A helical glutamate, its negative charge set beside a run of hydrophobic side chains, marked this site on the peptidoglycan lytic exotransglycosylase of Buchnera aphidicola.

Target sequence: MLIISLIFLTGYNNFIHVEKKLKINYFLNKNIIEKKIHNWKSFIKTSSYKYNVDDKLIKSVIYAESSGNPYAKSNSNAIGLMQIKPSSAGVEIYRLNGKKGQPSIQELYNPKINIDIGTAYISLLQKKNFLVSKTKI

Starting minibinder, 73 residues: MKATVEASPDGEVELRVDGEVRRFRFDEDDDSLDFFVVDEEGRPRVVFILTREDGEIVVRRYDLAEIRARLRR

Co-folded model of the target and the binder:
Amino acid sequence: MLIISLIFLTGYNNFIHVEKKLKINYFLNKNIIEKKIHNWKSFIKTSSYKYNVDDKLIKSVIYAESSGNPYAKSNSNAIGLMQIKPSSAGVEIYRLNGKKGQPSIQELYNPKINIDIGTAYISLLQKKNFLVSKTKI
Amino acid sequence: MKATVEASPDGEVELRVDGEVRRFRFDEDDDSLDFFVVDEEGRPRVVFILTREDGEIVVRRYDLAEIRARLRR
């Protein structure tokens, strides 16, 4: 059994030191991921361009959150492809767009709307610096 | 979680994440690759996205667990 202890430091939420068991297991199986999200490629590309968010990141979030199931719903009311909670990320994007209230559950089951709102929210988060390494070819 | 990337003159790329090493080549028609770090249940926690940009390979780390928490809070 491999035990990897991680220390999480965030400036947003005062971190809690948590010792977790993590498997470091990564894969390059693009065929499985692309097959699960193929139906949404145009919505992903549109939102990637619109919000300047890497389409690979959008795909990764969809895969991690719903495995490409537009009808996914969590016990805590996170909805659709990107698992958007209407009362949190949903309302925040509505407010930024000058809208009142929050997106409906039916709206968030719509793949086009779900990806647009989720990608807009990721764009807000992009102000954080994610660059960790680079090298010349 | 630390990540570094090295490229060889023959086009092979080495990604090192916390001492684990993976070697690969970009597909000729795709300038981007992604690698997931998963928990014991196989749930993605982190993604590293490697892109070829202007003669460089750039590695970006995204905390999928943090993004999920923000989306689903």

That glutamate, target E65, met R68 and R72 of the binder's helix, while binder strands 4 to 6 lay across the target helix running through K56, L57, S60 and Y63. All structures and binding effects here were computed, and only experiments could confirm them.

Each variant was built from and compared with the reference, the best design up to that point. Residues below belong to the binder unless marked as the target's.

## Variant 1: V58A/L71N

V58, on strand 6, had no stable contact, while helix residue L71 lay against target Y121 and shared a backbone hydrogen bond with target K85. The pair was computed to be unfavorable. A58 grazed target L131, S133 and K134, N71 hydrogen-bonded to target Q83 and S88, and R72 lost target A78 and Q83. Polar bonds may have been a poor substitute for leucine's packing, though neither edit was tested alone.

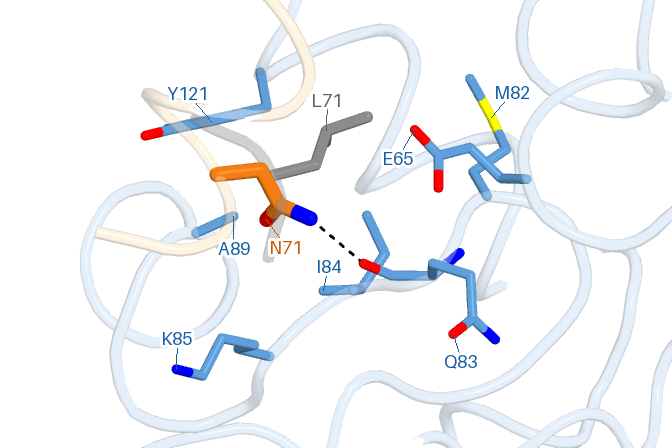
L71N near target Q83, K85 and Y121, with the old side chain gray, the new one orange and target residues blue. In every panel, a dashed line is a polar contact in that particular model; the text counts only contacts that most of the models share.

## Variant 2: R72V

From the helix, R72 formed a salt bridge with target E65, touched target A78 and hydrogen-bonded to target Q83. Valine was expected to hurt. It only brushed target K85 and S88, probably because a short, uncharged side chain could not engage arginine's partners.

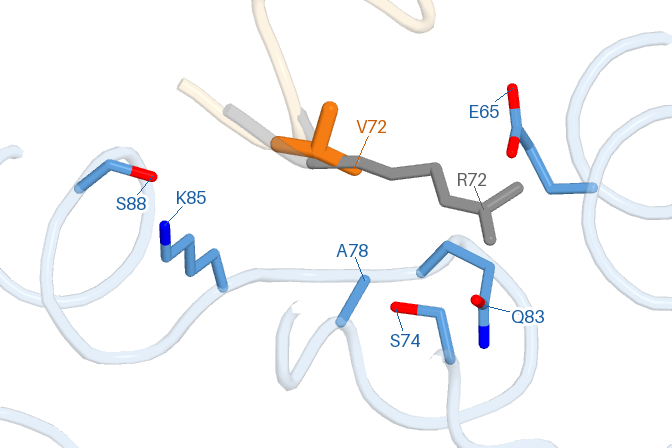
R72V with target E65, A78 and Q83.

## Variant 3: V38A/L71E

V38, on strand 4, paired its backbone with target K23 and touched target N25; L71 rested on target Y121. By the model, this variant was far less likely to bind. No reliable pose emerged. A carboxylate near target E65 could have been repelled, but the smaller side chain at 38 may also have contributed.

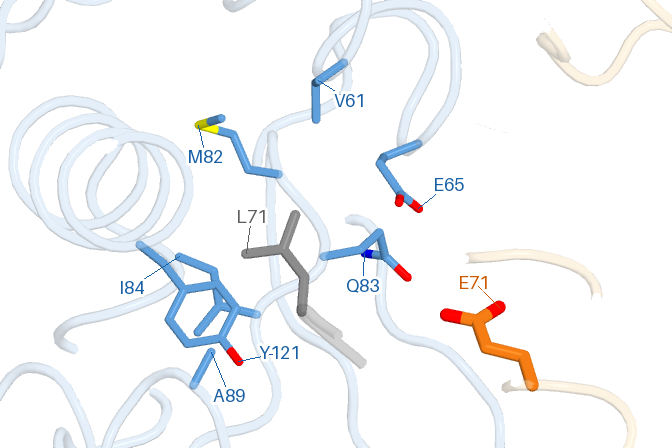
L71E, overlaid on the reference pose, near target V61, E65 and Y121.

## Variant 4: F35L

F35, on strand 4, leaned on target Y26. Leucine was computed to be neutral. It kept no stable contact, suggesting that this aromatic pairing was dispensable. The starting design remained the reference.

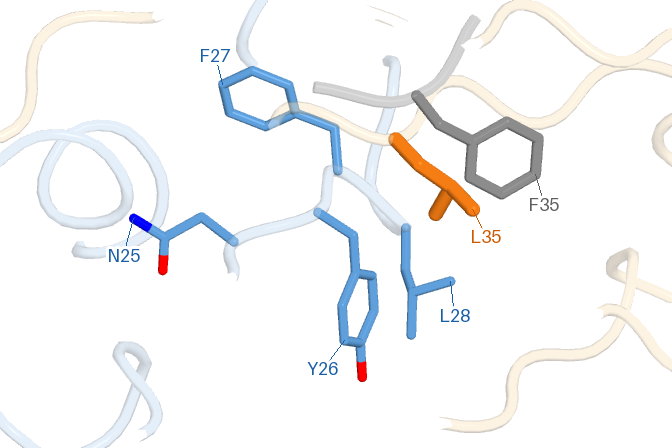
F35L beside target N25, Y26 and F27.

## Variant 5: D30E/S32A

Loop residue D30 made a salt bridge with target K30, and S32, on strand 4, touched target K56. The pair was computed to be strongly favorable and became the reference. E30 had no lasting partner, while A32 stayed on target K56. Elsewhere, L15 reached target Y26, V58 reached target K134, and I57 paired its backbone with target I137. The gain may have come from better overall seating, with neither edit separately creditable.

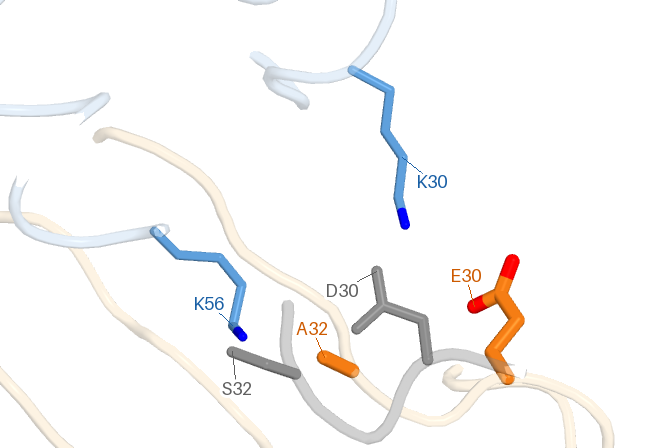
D30E/S32A with target K30 and K56.

## Variant 6: R70F

Helix residue R70 stretched along target Y121, L125 and F130. With phenylalanine, the design was less likely to bind, by the model. The ring kept only target L125, although R72 and R73 picked up contacts. Arginine's long, flexible chain perhaps followed this surface better.

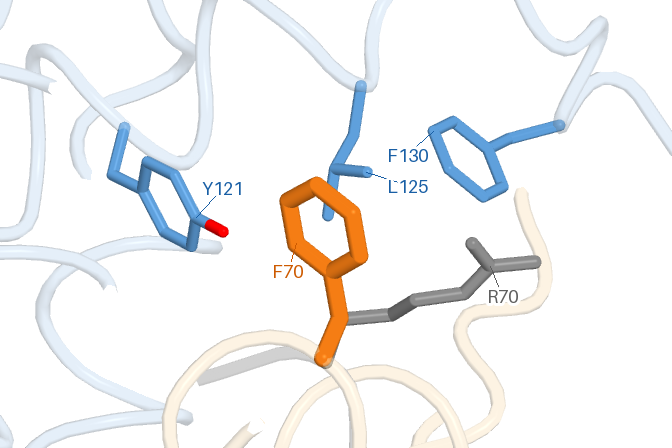
R70F against target Y121, L125 and F130.

## Variant 7: A7S

A7, on strand 1, lightly touched target I137. The edit was expected to hurt. S7, I57 and V59 all settled against that isoleucine, and F35 replaced L15 on target Y26. Placing a hydroxyl among hydrophobic groups may have cost more than the packing returned.

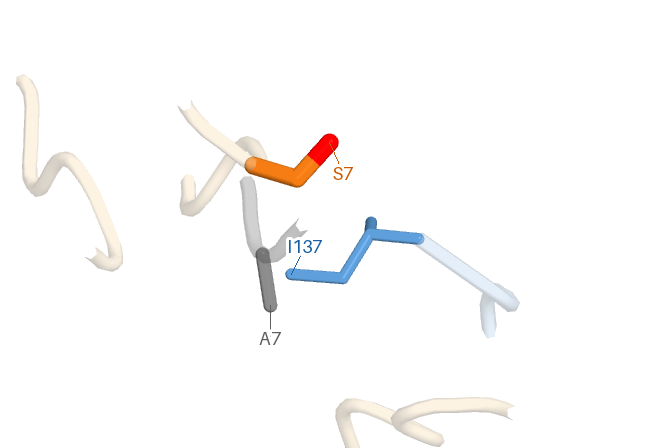
A7S next to target I137.

## Variant 8: V5A

V5, also on strand 1, had no persistent contact with the target. Alanine was expected to help, and it joined D30E/S32A in the reference. A5 had no partner either, so the contacts did not explain the gain.

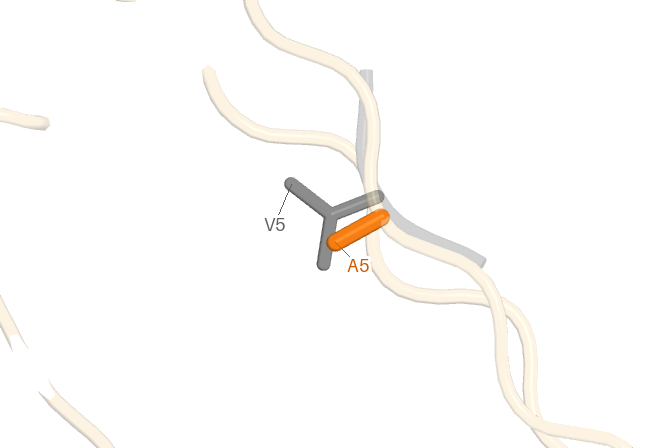
V5A, with no target residue close enough to draw.

## Variant 9: D27P/F35I

Loop residue D27 skimmed target N13, and F35 had no stable partner in this reference. Together the edits were computed to be unfavorable. The binder shifted, leaving P27 free of the target and I35 against target Y26. Proline may have constrained the loop, but its effect could not be separated from isoleucine's.

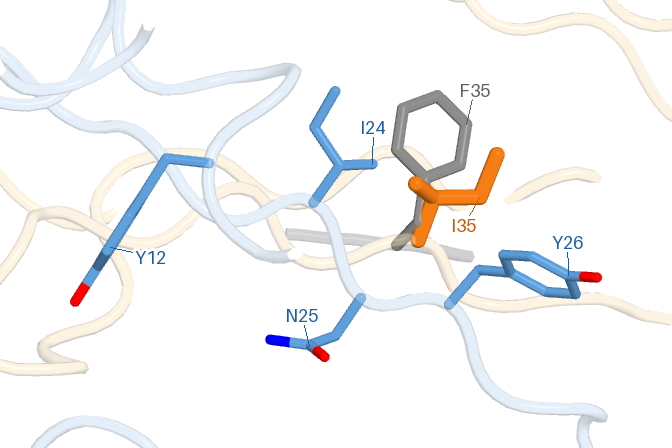
F35I near target I24, N25 and Y26.

## Variant 10: A7L/E30D

A7 just reached target T135, while E30 held no lasting contact. The model made this variant much less likely to bind. In a shifted pose, L7, I57 and V59 gathered on target I137, D30 had no partner, and I49 left target L57. As with A7S, packing around target I137 accompanied a loss, though shortening residue 30 could also have been responsible.

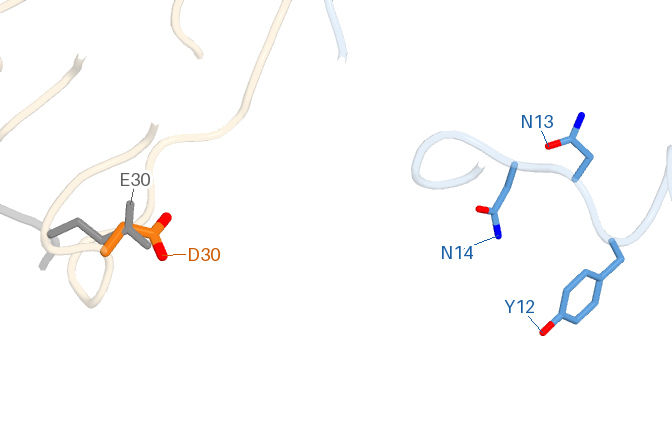
E30D with target Y12, N13 and N14.

## Variant 11: L33K

L33, on strand 4, did not consistently touch the target. Lysine there was expected to hurt. It found no partner, leaving the result unexplained by contacts; leucine may have supported the binder's own fold.

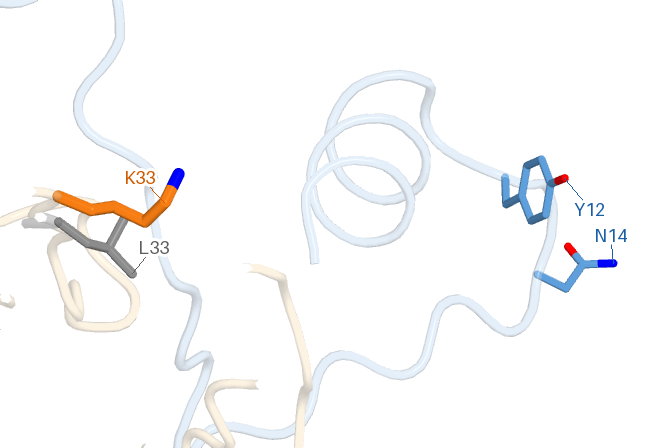
L33K near target Y12 and N14.

## Variant 12: D34L

D34, on strand 4, lay against target K56. The variant was about as likely to bind as the reference, by the model, and was not kept. The binder moved, with L34 touching target I33 and pairing its backbone with target L28. F24 and L33 gained target F27, and D31 bridged to target K30, but P44 lost target Y63. Gains and losses apparently balanced.

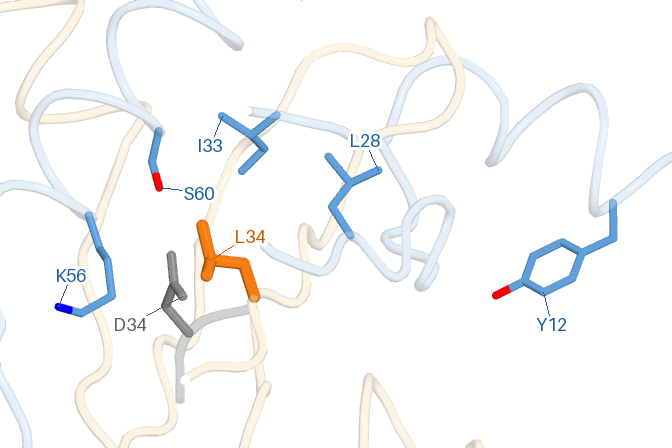
D34L among target L28, I33 and K56.

## Variant 13: L33V/Y62L

L33 lacked a regular partner, whereas Y62, on strand 6, rested on target L57. The combination was computed to be strongly unfavorable. The complex was too uncertain for contacts to be read. Shrinking both side chains may have weakened the fold, the interface or both.

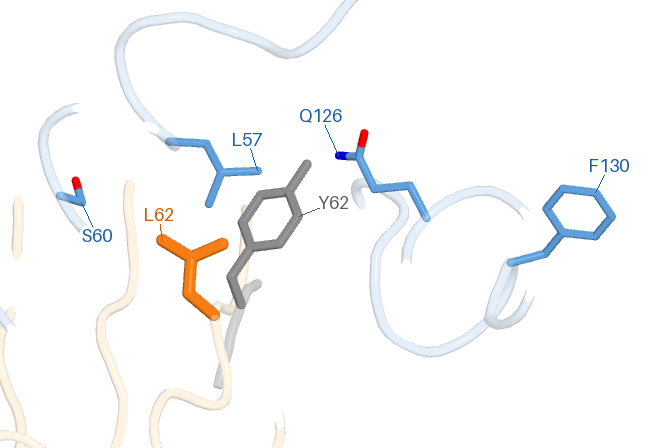
Y62L with target L57, Q126 and F130.

## Variant 14: E56L

E56, on strand 6, touched target K136. The edit was expected to make little difference and was not carried forward. L56 met target I137 instead, suggesting that this position tolerated either kind of side chain.

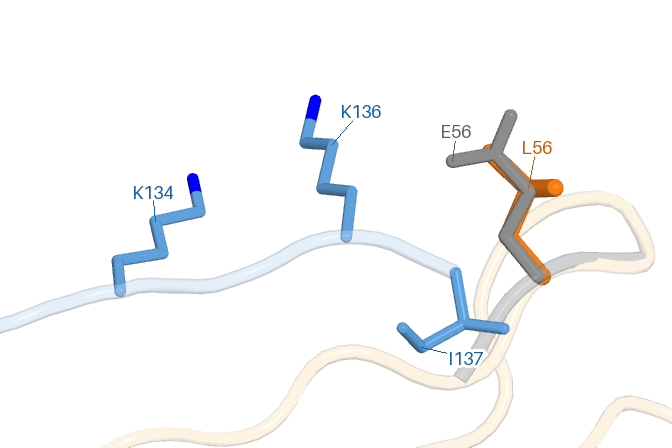
E56L beside target K134, K136 and I137.

## Variant 15: E30D/R60E

E30 had no fixed partner, and R60, on strand 6, lay on target V132. These edits were expected to hurt badly. D30 remained unengaged, while E60 formed a salt bridge with target K134 but sat near target D54. The pose changed, and P44, V47 and I49 lost target Y63, S60 and L57, respectively. Charge repulsion was plausible, although E30D had also featured in variant 10's large loss.

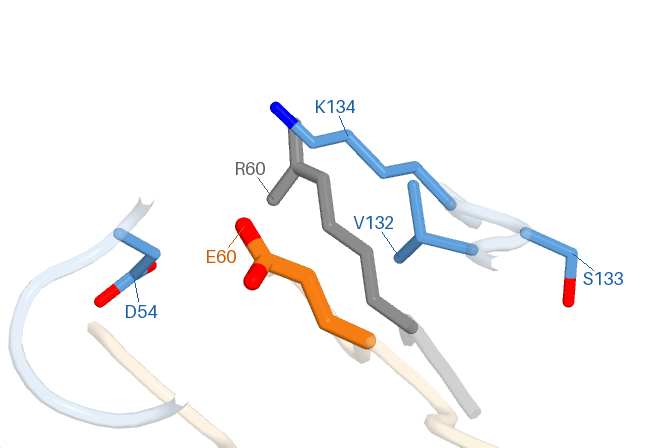
R60E near target D54, V132 and K134.

## Variant 16: Y62F/R73Q

Y62 contacted target L57, and the terminal R73 formed a salt bridge with target E92. Binding was less likely, by the model. F62 preserved its contact, whereas Q73 only grazed target K85, S88 and Y121. The lost salt bridge seemed the simplest explanation, though tyrosine's hydroxyl could have mattered too.

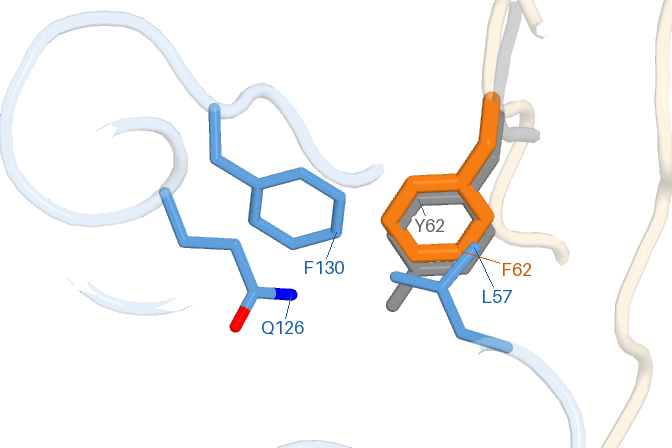
Y62F with target L57, Q126 and F130.

## Variant 17: L33H

L33 had no sustained target contact in the reference. Histidine was computed to be highly unfavorable. It made only glancing contact with target L28, and the binder shifted. As with lysine, a more polar residue may have disturbed how strand 4 was held.

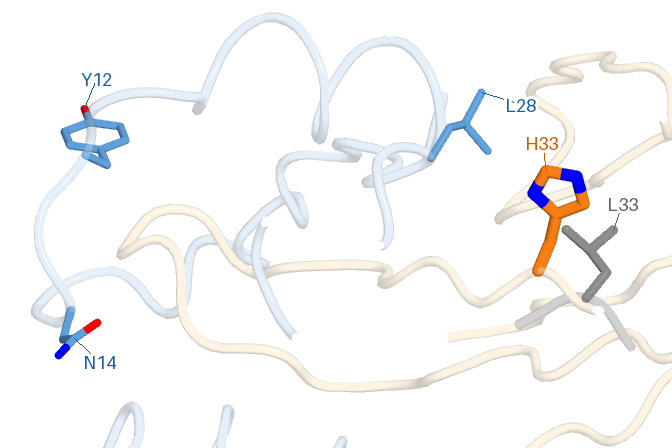
L33H near target Y12, N14 and L28.

## Variant 18: E40D

Loop residue E40 had no stable partner. Shortening it was computed to be neutral, and the reference stood. D40 scarcely reached target L2 and I3, consistent with a peripheral position whose charge was unchanged.

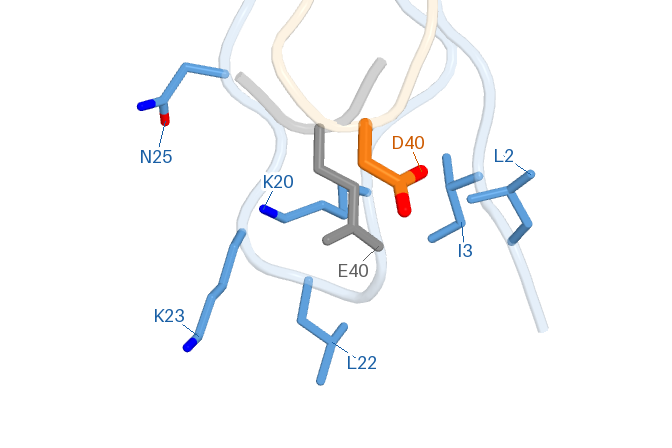
E40D near target L2, I3 and K23.

## What the target favored

The best design was variant 8, carrying V5A/D30E/S32A. By the model, it was far more likely to bind than the start, and its interface was predicted with confidence.

Final sequence: MKATAEASPDGEVELRVDGEVRRFRFDEDEDALDFFVVDEEGRPRVVFILTREDGEIVVRRYDLAEIRARLRR

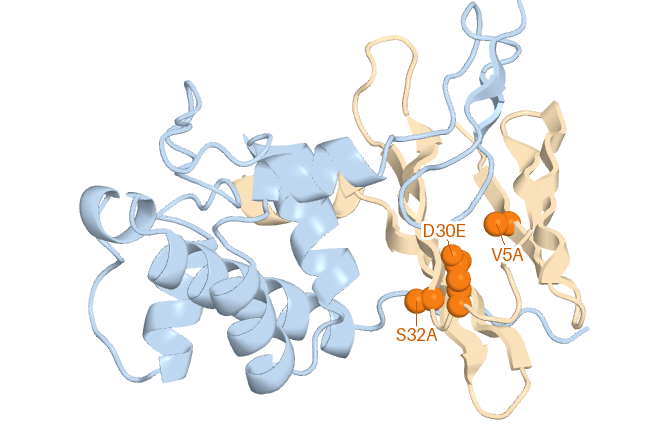
The final complex, with the target pale blue, the binder pale orange and the V5A/D30E/S32A side chains as orange spheres.

The predictions favored a hydrophobic face over the target's L57 to A64 stretch, supplied by F36, P44, V47, I49, Y62 and I67, though most of these were never varied. Beside it they favored long, positive side chains: R68 and R72 at target E65, and R73 at target E92. R70 lay along target L125, and L71 against target Y121. Single edits supported arginine at 70 and 72, while the case for R60, Y62, L71 and R73 rested on paired edits.

Residues with little direct contact also counted: the predictions preferred alanine at 5, leucine at 33 and the E30/A32 pair. They tolerated the edits D34L, F35L, E40D and E56L. They disfavored serine at 7, polar residues at 33 and, within paired edits, polar residues at 71, an acid near target D54 or a return to aspartate at 30. New contacts alone were a poor guide to predicted improvement.